# Reading mutations in a minibinder against a Paracoccus phage tail protein

The target is a phage tail protein from Paracoccus, or possibly one domain of it: MTPSQKPQDGGAAPKTLDQLTAADTAWYSSNDEEVWSGGPYETRKEAEQEAKASEHRLIMQATKWPIRVSRFFDQADFIERAEESLYDIANEDGDPILDFTPEVNLDLQARVRAAIDEWQVAHQLSPVAWRFDTSGDVEIAAWAKSEGSQP

The starting design is a 70-residue minibinder: SSEAYRMFRRLIKHIDELEMGKYNPETEELLEELKKLLEEKGDKKGLKYYEMYKAEYEKAKKKYDERMAR

Structure prediction before any mutation:
């Protein structure tokens, strides 16, 4: 079970796609400006407390954008990969087998993206990348300022 | 048409990037040009896709603007 977003456990109203993909600004802690293993924390106060407990010397406010998974479906990419798989039975002149009209291809795009969106909502998925989309200034945690730091 | 299709693909890319926090100011000009082309061609099905993506753009832009105001 991950510490970030969880599948719905029941009892609460399910989030909409907009809510599942809304920007998430939180506090993080670390000892390494590149790897932020502490967090997310809702407040600076929580981040300071947890940084002290974890002996993390750095805190930072940062924003993650949960991924809308459907944006990674592109019908042209899908058709191109399918054509590569059809190579051995392709037309002699090299013309594509999956040569559809723009209207048909746009319909495929819309239908598949809608299905992926429905799937993301059905499972209440809010996947986030490891890296932040935006970040504030790196700060030294209060406990680390006062003690001069020891492991 | 091939031109309208290319414009749809560009528009979708702009919207996808906007949802990632990247606003392209050329998007509104692209929307205007695409609508004009589809109307010239009498492409009724294309205009339905245009309205769908325009609505998606406006929703994404509103969220982006609210975020930038913070």
């Amino acid at each position: 079970m991950t510490p970030s977003q969880k599948p719905q456990d029941g009892g609460a109203a399910p989030k909409t796609l907009d809510q599942l993909t809304a920007a998430d600004t939180a506090w993080y802690s670390s000892n390494d400006e590149e790897v932020w293993s502490g967090g997310p924390y809702e407040t600076r106060k929580e981040a300071e407390q947890e940084a002290k407990a974890s002996e993390h010397r750095l805190i930072m406010q940062a924003t993650k954008w949960p991924i809308r998974v459907s944006r990674f479906f592109d019908q042209a990419d899908f058709i191109e990969r399918a054509e590569e798989s059809l190579y051995d039975i392709a037309n002699e002149d090299g013309d594509p087998i999956l040569d559809f009209t723009p209207e048909v291809n746009l319909d495929l795009q819309a239908r598949v993206r809608a299905a992926i969106d429905e799937w993301q909502v059905a499972h209440q998925l809010s996947p986030v990348a490891w890296r932040f989309d935006t970040s504030g200034d790196v700060e030294i945690a209060a406990w680390a300022k006062s003690e001069g730091s020891q492991p | 048409s091939s031109e309208a299709y290319r414009m749809f693909r560009r528009l979708i890319k702009h919207i996808d990037e906007l949802e990632m926090g990247k606003y392209n100011p050329e998007t509104e000009e692209l929307l205007e040009e695409l609508k004009k082309l589809l109307e010239e061609k009498g492409d009724k099905k294309g205009l339905k896709y245009y309205e769908m993506y325009k609505a998606e753009y406006e929703k994404a832009k509103k969220k982006y603007d609210e975020r930038m105001a913070r």

The site on the target is largely helical. It offers nonpolar surface at Leu106 and Trp65, positive charge at Arg68, Arg71 and Arg113, and negative charge at Asp18. The binder faces it with helices 1 and 3.

Every structure and outcome here is a computed prediction, with no experiment behind it. Each variant is made from the best design so far and compared with it, and its mutations carry forward only where stated. Target residues are always labelled as such, and all others belong to the binder.

## Methionine in place of Ser1, histidine in place of Arg67, alanine in place of Met68

Q: What comes of changing both ends of the chain?

A: The mutations are predicted to be tolerated, with no clear gain. His67 rests on target Trp65 as arginine did, while positions 1 and 68 contribute little contact before or after. Tyr49 loses its hydrogen bond to the backbone of target Asp107.

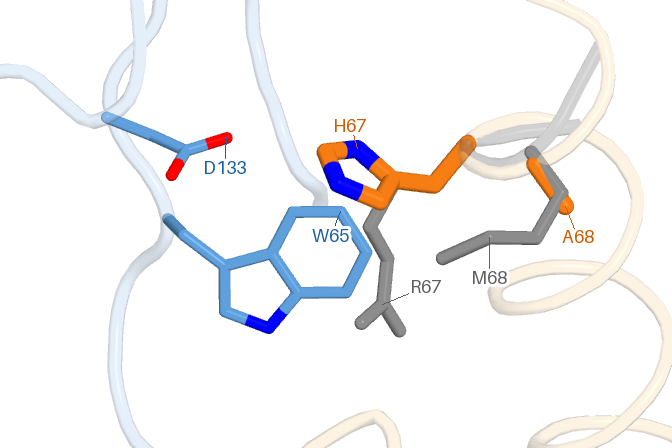
Histidine in place of Arg67 and alanine in place of Met68 near target Trp65 and Asp133, with the old binder overlaid on the new pose (old side chains gray, new orange, target blue). The close-ups each come from a single predicted structure, whose polar contacts are dashed; the discussion ignores those that don't recur across predictions.

## Leucine in place of Glu19, phenylalanine in place of Tyr53

Q: How does a less polar residue on each facing helix fare?

A: Computed binding goes down sharply, and no reliable pose emerges. Glu19 formed salt bridges with target Arg68 and Arg71, which leucine cannot make. That loss probably matters more than the hydroxyl of Tyr53, a residue that only grazed the target.

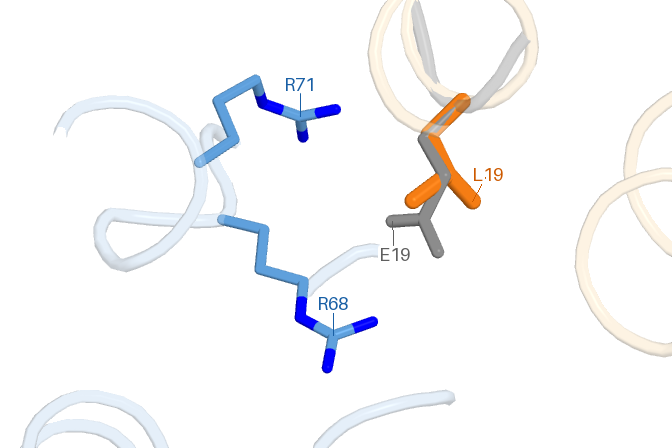
Leucine in place of Glu19, overlaid on the earlier pose beside target Arg68 and Arg71.

## Asparagine in place of Asp16, arginine in place of Lys63

Q: Does it matter if an acid becomes an amide and one base replaces another?

A: The pair is predicted to weaken binding, leaving the pose uncertain. Asp16 lay against target Arg71 and paired with target Arg113, whereas Lys63 made only slight contact. Asparagine keeps the shape but drops the charge, a plausible cause.

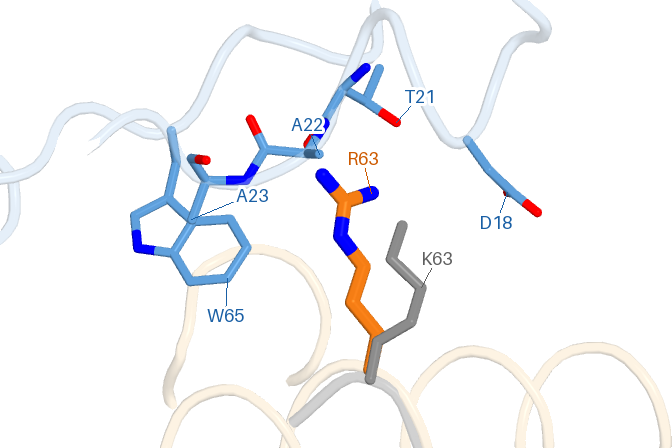
Arginine in place of Lys63, overlaid on the earlier pose near target Asp18, Thr21 and Trp65.

## Methionine in place of Asp16, tyrosine in place of Glu19

Q: What if two acids on helix 1 become larger, neutral residues?

A: This is expected to hurt badly. The binder cannot be placed with confidence, so its new contacts are unknown. Neither replacement can form the old salt bridges to target Arg68, Arg71 and Arg113, suggesting that bulk is no substitute for charge here.

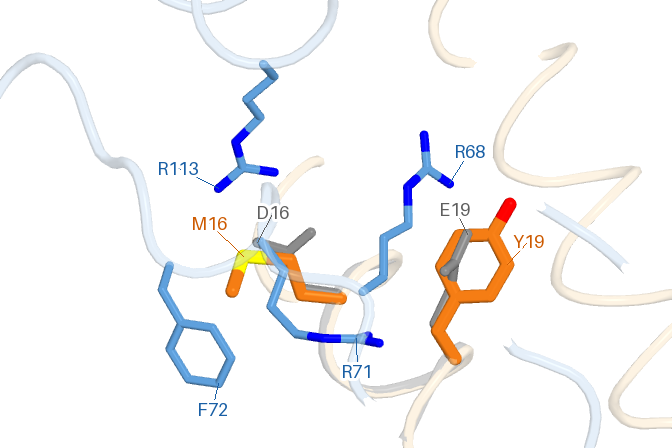
Methionine in place of Asp16 and tyrosine in place of Glu19, overlaid on the earlier pose by target Arg68, Arg71, Phe72 and Arg113.

## Valine in place of Ile12, tryptophan in place of Tyr49, histidine in place of Lys63

Q: How does a shorter side chain on helix 1 combine with new rings on helix 3?

A: The variant comes out behind in the prediction, without a dependable pose. Tyr49 lay against target Leu106 and hydrogen-bonded to target Asp107, and tryptophan may fit there poorly. Trimming Ile12, which brushed the same target helix, or replacing Lys63 could also contribute.

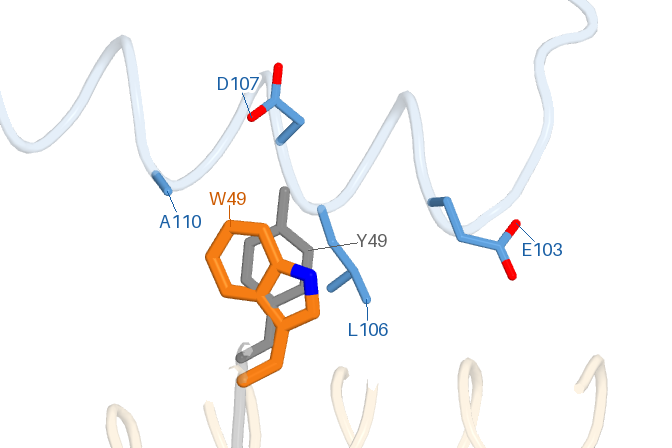
Tryptophan in place of Tyr49, with target Glu103, Leu106, Asp107 and Ala110.

## Leucine in place of Tyr5, alanine in place of Phe8, glutamate in place of Lys63

Q: What follows from removing two rings and reversing a charge?

A: The combination is predicted to be very damaging, and the pose is unresolved. Both rings covered target Leu106, and Tyr5 also hydrogen-bonded to target Gln75. Smaller side chains probably leave that patch exposed, though the charge reversal may share the blame.

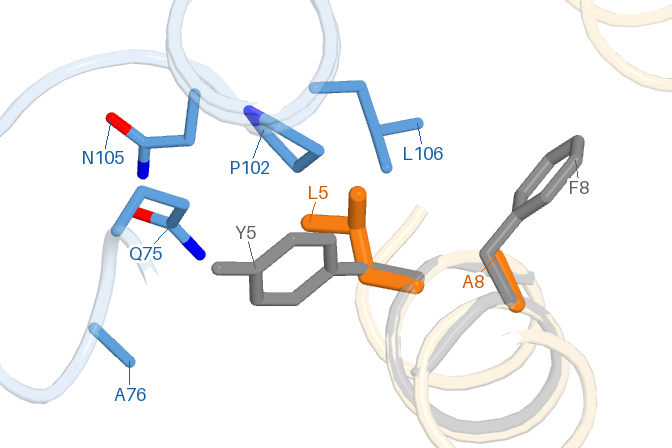
Leucine in place of Tyr5 and alanine in place of Phe8, overlaid on the earlier pose by target Gln75, Pro102 and Leu106.

## Phenylalanine in place of Tyr50, aspartate in place of Glu56, arginine in place of Lys63

Q: Do three conservative mutations along helix 3 register?

A: Computed binding stays about level. Arg63 reaches target Trp65, Phe50 and Asp56 make no lasting contact, and Tyr49 loses its bond to the target backbone. Since Arg63 is tolerated here, Asn16 becomes the likelier culprit in their earlier pairing.

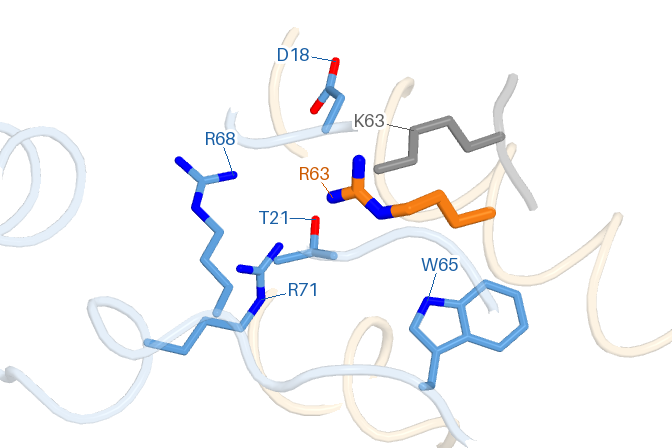
Arginine in place of Lys63, with target Asp18, Thr21 and Trp65.

## Aspartate in place of Glu19, aspartate in place of Glu56, histidine in place of Arg67

Q: What do two shorter acids and a histidine do together?

A: They are predicted to strengthen binding, and all three carry forward. Glu56 only skimmed target Arg68, but Asp56 forms salt bridges with target Arg68 and Arg71, while Asp19 now pairs with the latter alone. His67 touches target Thr63 as well as Trp65, and Lys63 gains target Ala23, although Tyr49 loses its bond to the target backbone.

Asp56 and His67 each appeared in a neutral variant, so the gain may depend on shortening both acids together.

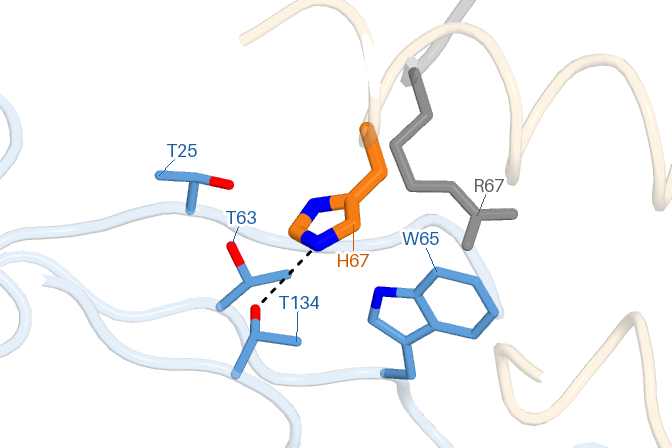
Histidine in place of Arg67, with target Thr25, Thr63, Trp65 and Thr134.

## Valine in place of Ile12, lysine in place of Leu18, serine in place of Lys59

Q: What if helix 1 gains a valine and a lysine while helix 3 loses a lysine?

A: Predicted binding falls steeply, with no trustworthy pose. Serine cannot reproduce the salt bridge from Lys59 to target Asp18. Ile12 and Leu18 hardly met the target, but changing them might disturb the binder's own packing.

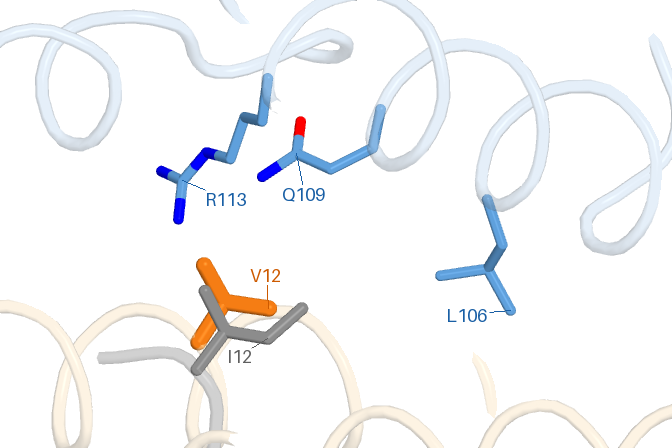
Valine in place of Ile12, with target Leu106, Gln109 and Arg113.

## Glutamate in place of Tyr5, tyrosine in place of Phe8, arginine in place of Gly21

Q: How does added polarity in helix 1 and the following loop play out?

A: It is expected to hurt. Arg21 adds packing on target Trp65 and a salt bridge to target Asp133, and Tyr8 still covers target Leu106. Glu5, however, keeps only target Pro102 among the tyrosine's partners, and Lys63 leaves target Ala23. The losses seem to outweigh the new bridge.

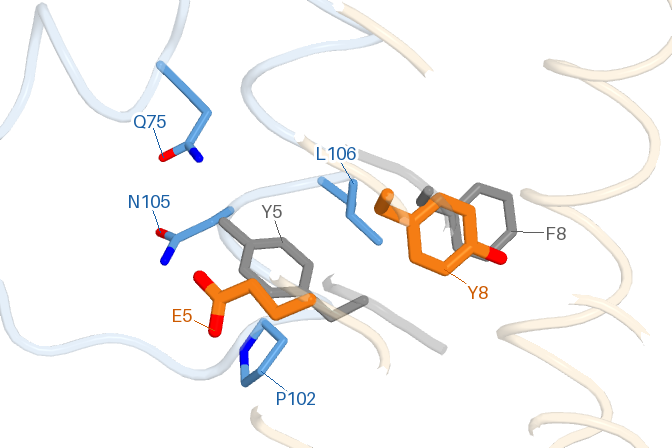
Glutamate in place of Tyr5 and tyrosine in place of Phe8, with target Gln75, Pro102, Asn105 and Leu106.

## Arginine in place of Tyr5, arginine in place of Lys63, tryptophan in place of Tyr64

Q: Where do two arginines and a larger ring leave the design?

A: It lands far behind in the prediction, its pose in doubt. Arginine probably cannot mimic Tyr5 against target Pro102 and Leu106. Lys63 had also come to hydrogen-bond with the backbone of target Thr21, so replacing it may now cost something. Tyr64 was peripheral.

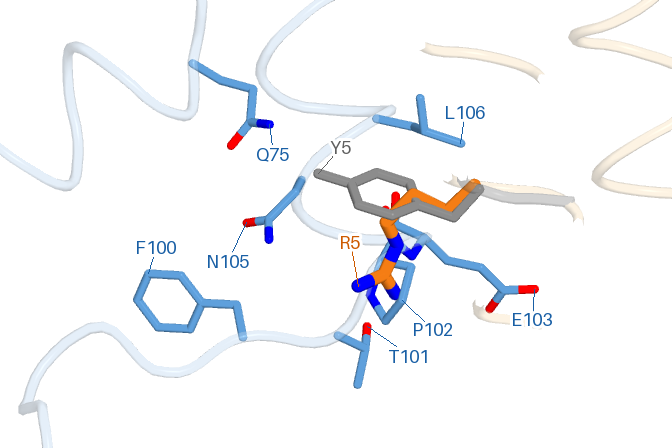
Arginine in place of Tyr5, overlaid on the earlier pose near target Gln75, Pro102 and Leu106.

## Leucine in place of Phe8, glutamate in place of Arg9, leucine in place of Lys63

Q: What is the effect of two leucines and a charge reversal?

A: Computed binding goes down. Leu63 retains target Trp65 but loses target Ala23, and it has no amine to bond with the backbone of target Thr21. Leu8 still meets target Leu106 and position 9 stays marginal, while Tyr5 gains target Glu103 but loses its bond to target Gln75. Either missing hydrogen bond could matter.

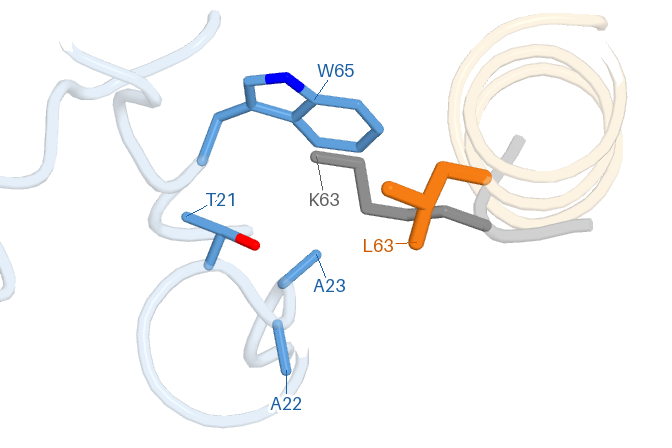
Leucine in place of Lys63, with target Thr21, Ala23 and Trp65.

## Tryptophan in place of Phe8, glutamate in place of Asp43, asparagine in place of Met52

Q: How do a bigger ring, a longer loop acid and a small amide fare?

A: Together they are predicted to be damaging. Trp8 stays on target Leu106, but Tyr49 loses that contact, perhaps through crowding. Polar Asn52 gives up the methionine's packing on target Ala110, and position 43 remains out of contact.

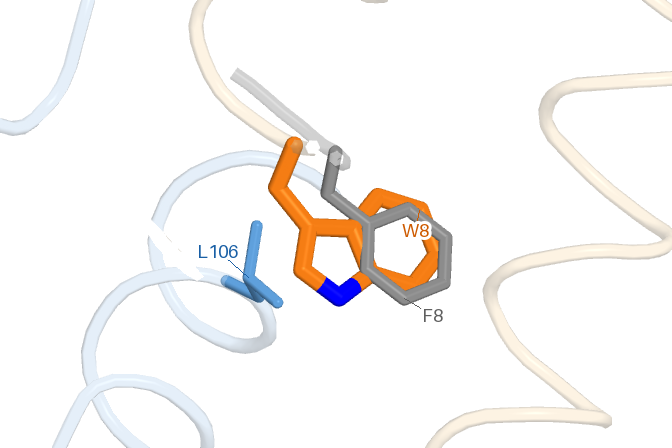
Tryptophan in place of Phe8, with target Leu106.

## Tyrosine in place of Asp43, tyrosine in place of Lys59

Q: What happens when tyrosines replace two charged residues?

A: Binding is predicted to weaken. Tyr59 still lies against target Asp18, but offers a neutral hydrogen bond where lysine made a salt bridge, and Lys63 slips off target Ala23. With position 43 making no steady contact, the lost charge pair is the likelier explanation.

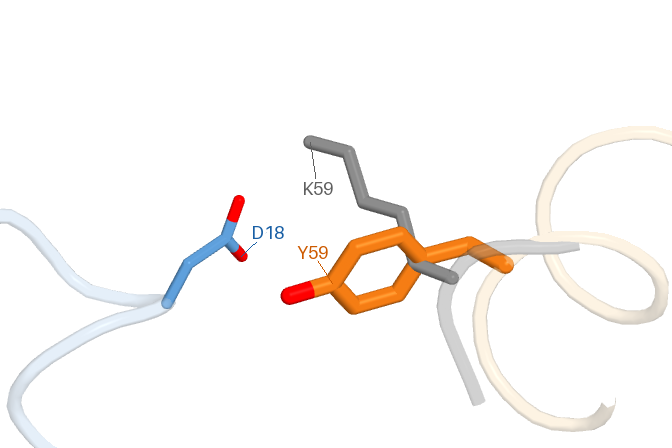
Tyrosine in place of Lys59, with target Asp18.

## Isoleucine in place of Lys45, phenylalanine in place of Tyr49, alanine in place of Met68

Q: What does a less polar helix 3 do, alongside a smaller tail residue?

A: The set is predicted to be advantageous and is kept. Ile45 settles against target Glu103, where Lys45 no longer held steady contact. Phe49 preserves packing on target Leu106 and Asp107 without the hydrogen bond, suggesting that the ring matters more than the hydroxyl. Position 68 stays clear of the target.

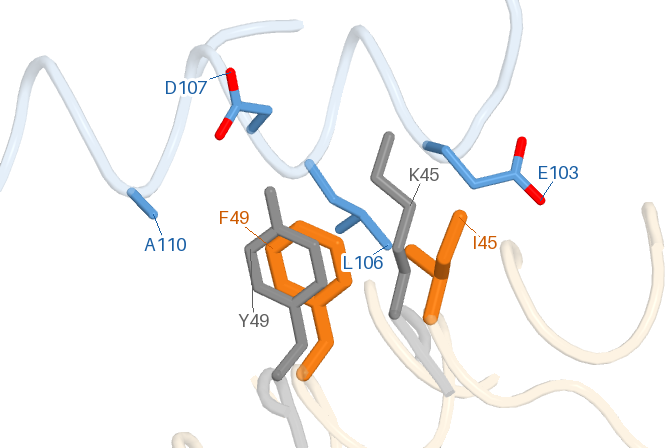
Phenylalanine in place of Tyr49 and isoleucine in place of Lys45, with target Glu103, Leu106 and Asp107.

## Glutamate in place of Arg10, leucine in place of Met20

Q: Do a charge reversal and a nonpolar swap on helix 1 shift the balance?

A: Predicted binding is essentially unchanged, so neither is kept. Position 10 has no stable target partner with either charge. Leu20 sits against target Phe72 as methionine did, apparently supplying similar nonpolar surface.

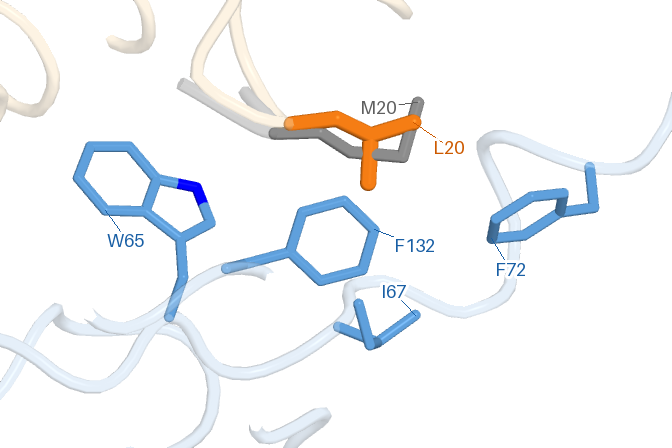
Leucine in place of Met20, with target Trp65, Ile67, Phe72 and Phe132.

## Valine in place of Ile12, glutamate in place of Asp16, glutamine in place of Lys63

Q: How do two one-carbon changes and a neutral amide turn out?

A: Computed binding drops a long way, and no convincing pose is found. Asp16 bridged target Arg71 and Arg113, a spacing that may not suit a longer acid. Glutamine may miss the lysine's contacts with target Thr21, Ala23 and Trp65. Val12 again accompanies a loss, but is never tested alone.

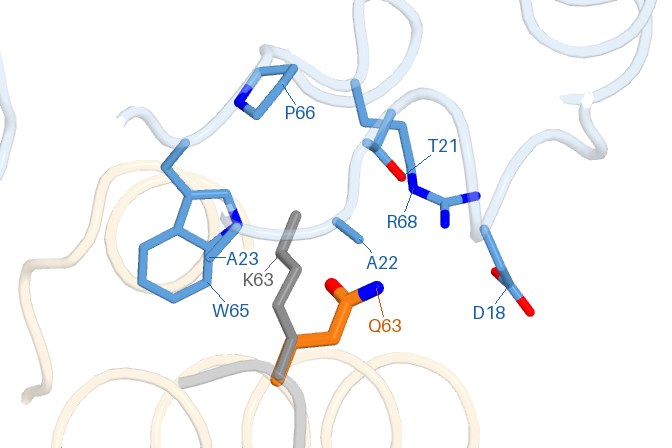
Glutamine in place of Lys63, with target Thr21, Ala23 and Trp65.

## Aspartate in place of Tyr5, glutamate in place of Arg9, isoleucine in place of Met20

Q: What if helix 1 takes on two acids and a branched side chain?

A: This is expected to hurt greatly, with the binder's placement unclear. Aspartate is probably too short and polar to replace Tyr5 across target Pro102, Asn105 and Leu106. Arg9 made only glancing contact, and how isoleucine would meet target Phe72 is unknown.

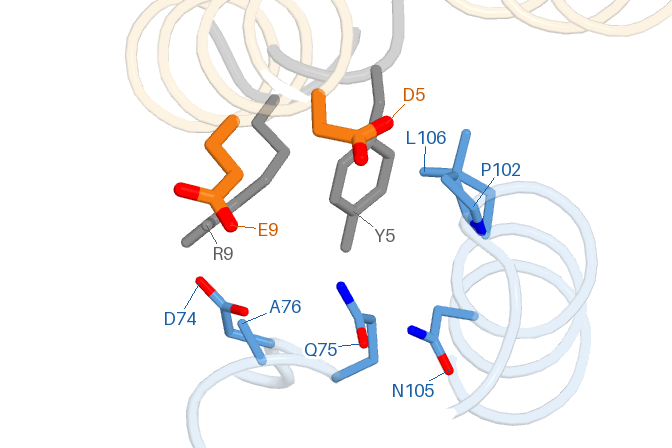
Aspartate in place of Tyr5 and glutamate in place of Arg9, with target Asp74, Gln75, Pro102 and Leu106.

## Tyrosine in place of Asn24, valine in place of Ala60

Q: Does extra bulk in a loop and on helix 3 make a difference?

A: The variant comes out ahead in the prediction and becomes the best design so far. As before, position 24 has no steady contact and position 60 only brushes target Arg71. His67 gains target Asp24 while Met52 loses target Ala110. These contacts do not clearly explain the gain.

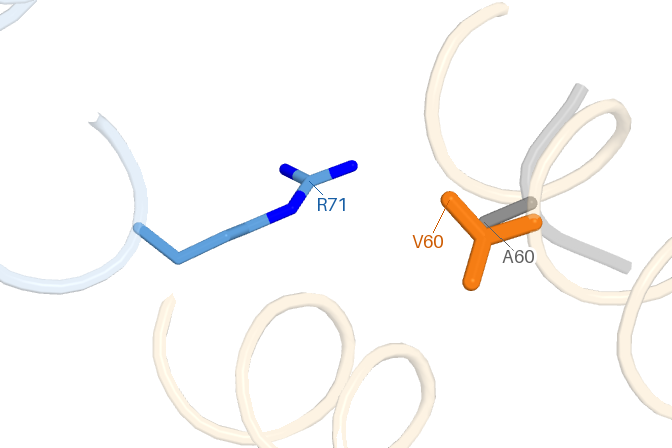
Valine in place of Ala60, with target Arg71.

## The final design and what the target wants

That last variant is the best overall, predicted to bind far better than the start, with a confidently modelled interface. It carries the new residues Asp19, Tyr24, Ile45, Phe49, Asp56, Val60, His67 and Ala68.

Its sequence is: SSEAYRMFRRLIKHIDELDMGKYYPETEELLEELKKLLEEKGDKIGLKFYEMYKADYEKVKKKYDEHAAR

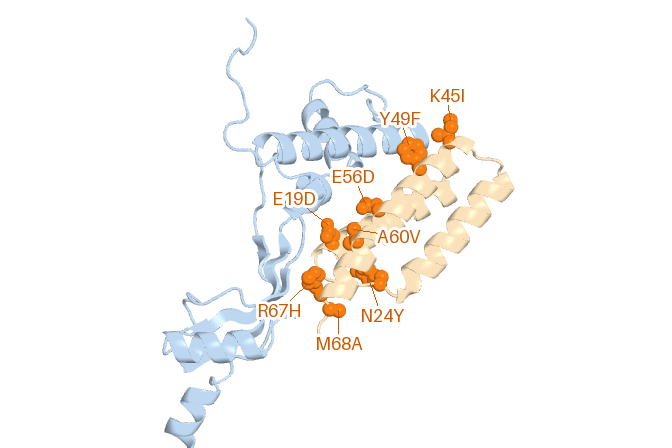
The final complex, with the target pale blue, the binder pale orange and side chains that differ from the start as orange spheres.

Because the mutations come in groups, preferences at single positions are inferences. The predictions favor short acids at binder positions 16, 19 and 56, facing target Arg68, Arg71 and Arg113. Around target Leu106 they favor the rings of the binder's Tyr5, Phe8 and Phe49, with the tyrosine also bonding to target Gln75. Methionine or leucine at position 20 suits target Phe72.

Along helix 3, they favor Lys59 for its charge opposite target Asp18, and Lys63 for its reach to the backbone of target Thr21. His67 packs against target Ala23, Asp24 and Thr63 and hydrogen-bonds to target Thr25.

The predictions argue against neutralizing the acids at 16 and 19, replacing Tyr5, removing the charge at 59 or 63, putting tryptophan at 8 or 49 and, less certainly, shortening Ile12. They favor keeping the charge pairs and aromatic patch while adjusting the fit around them.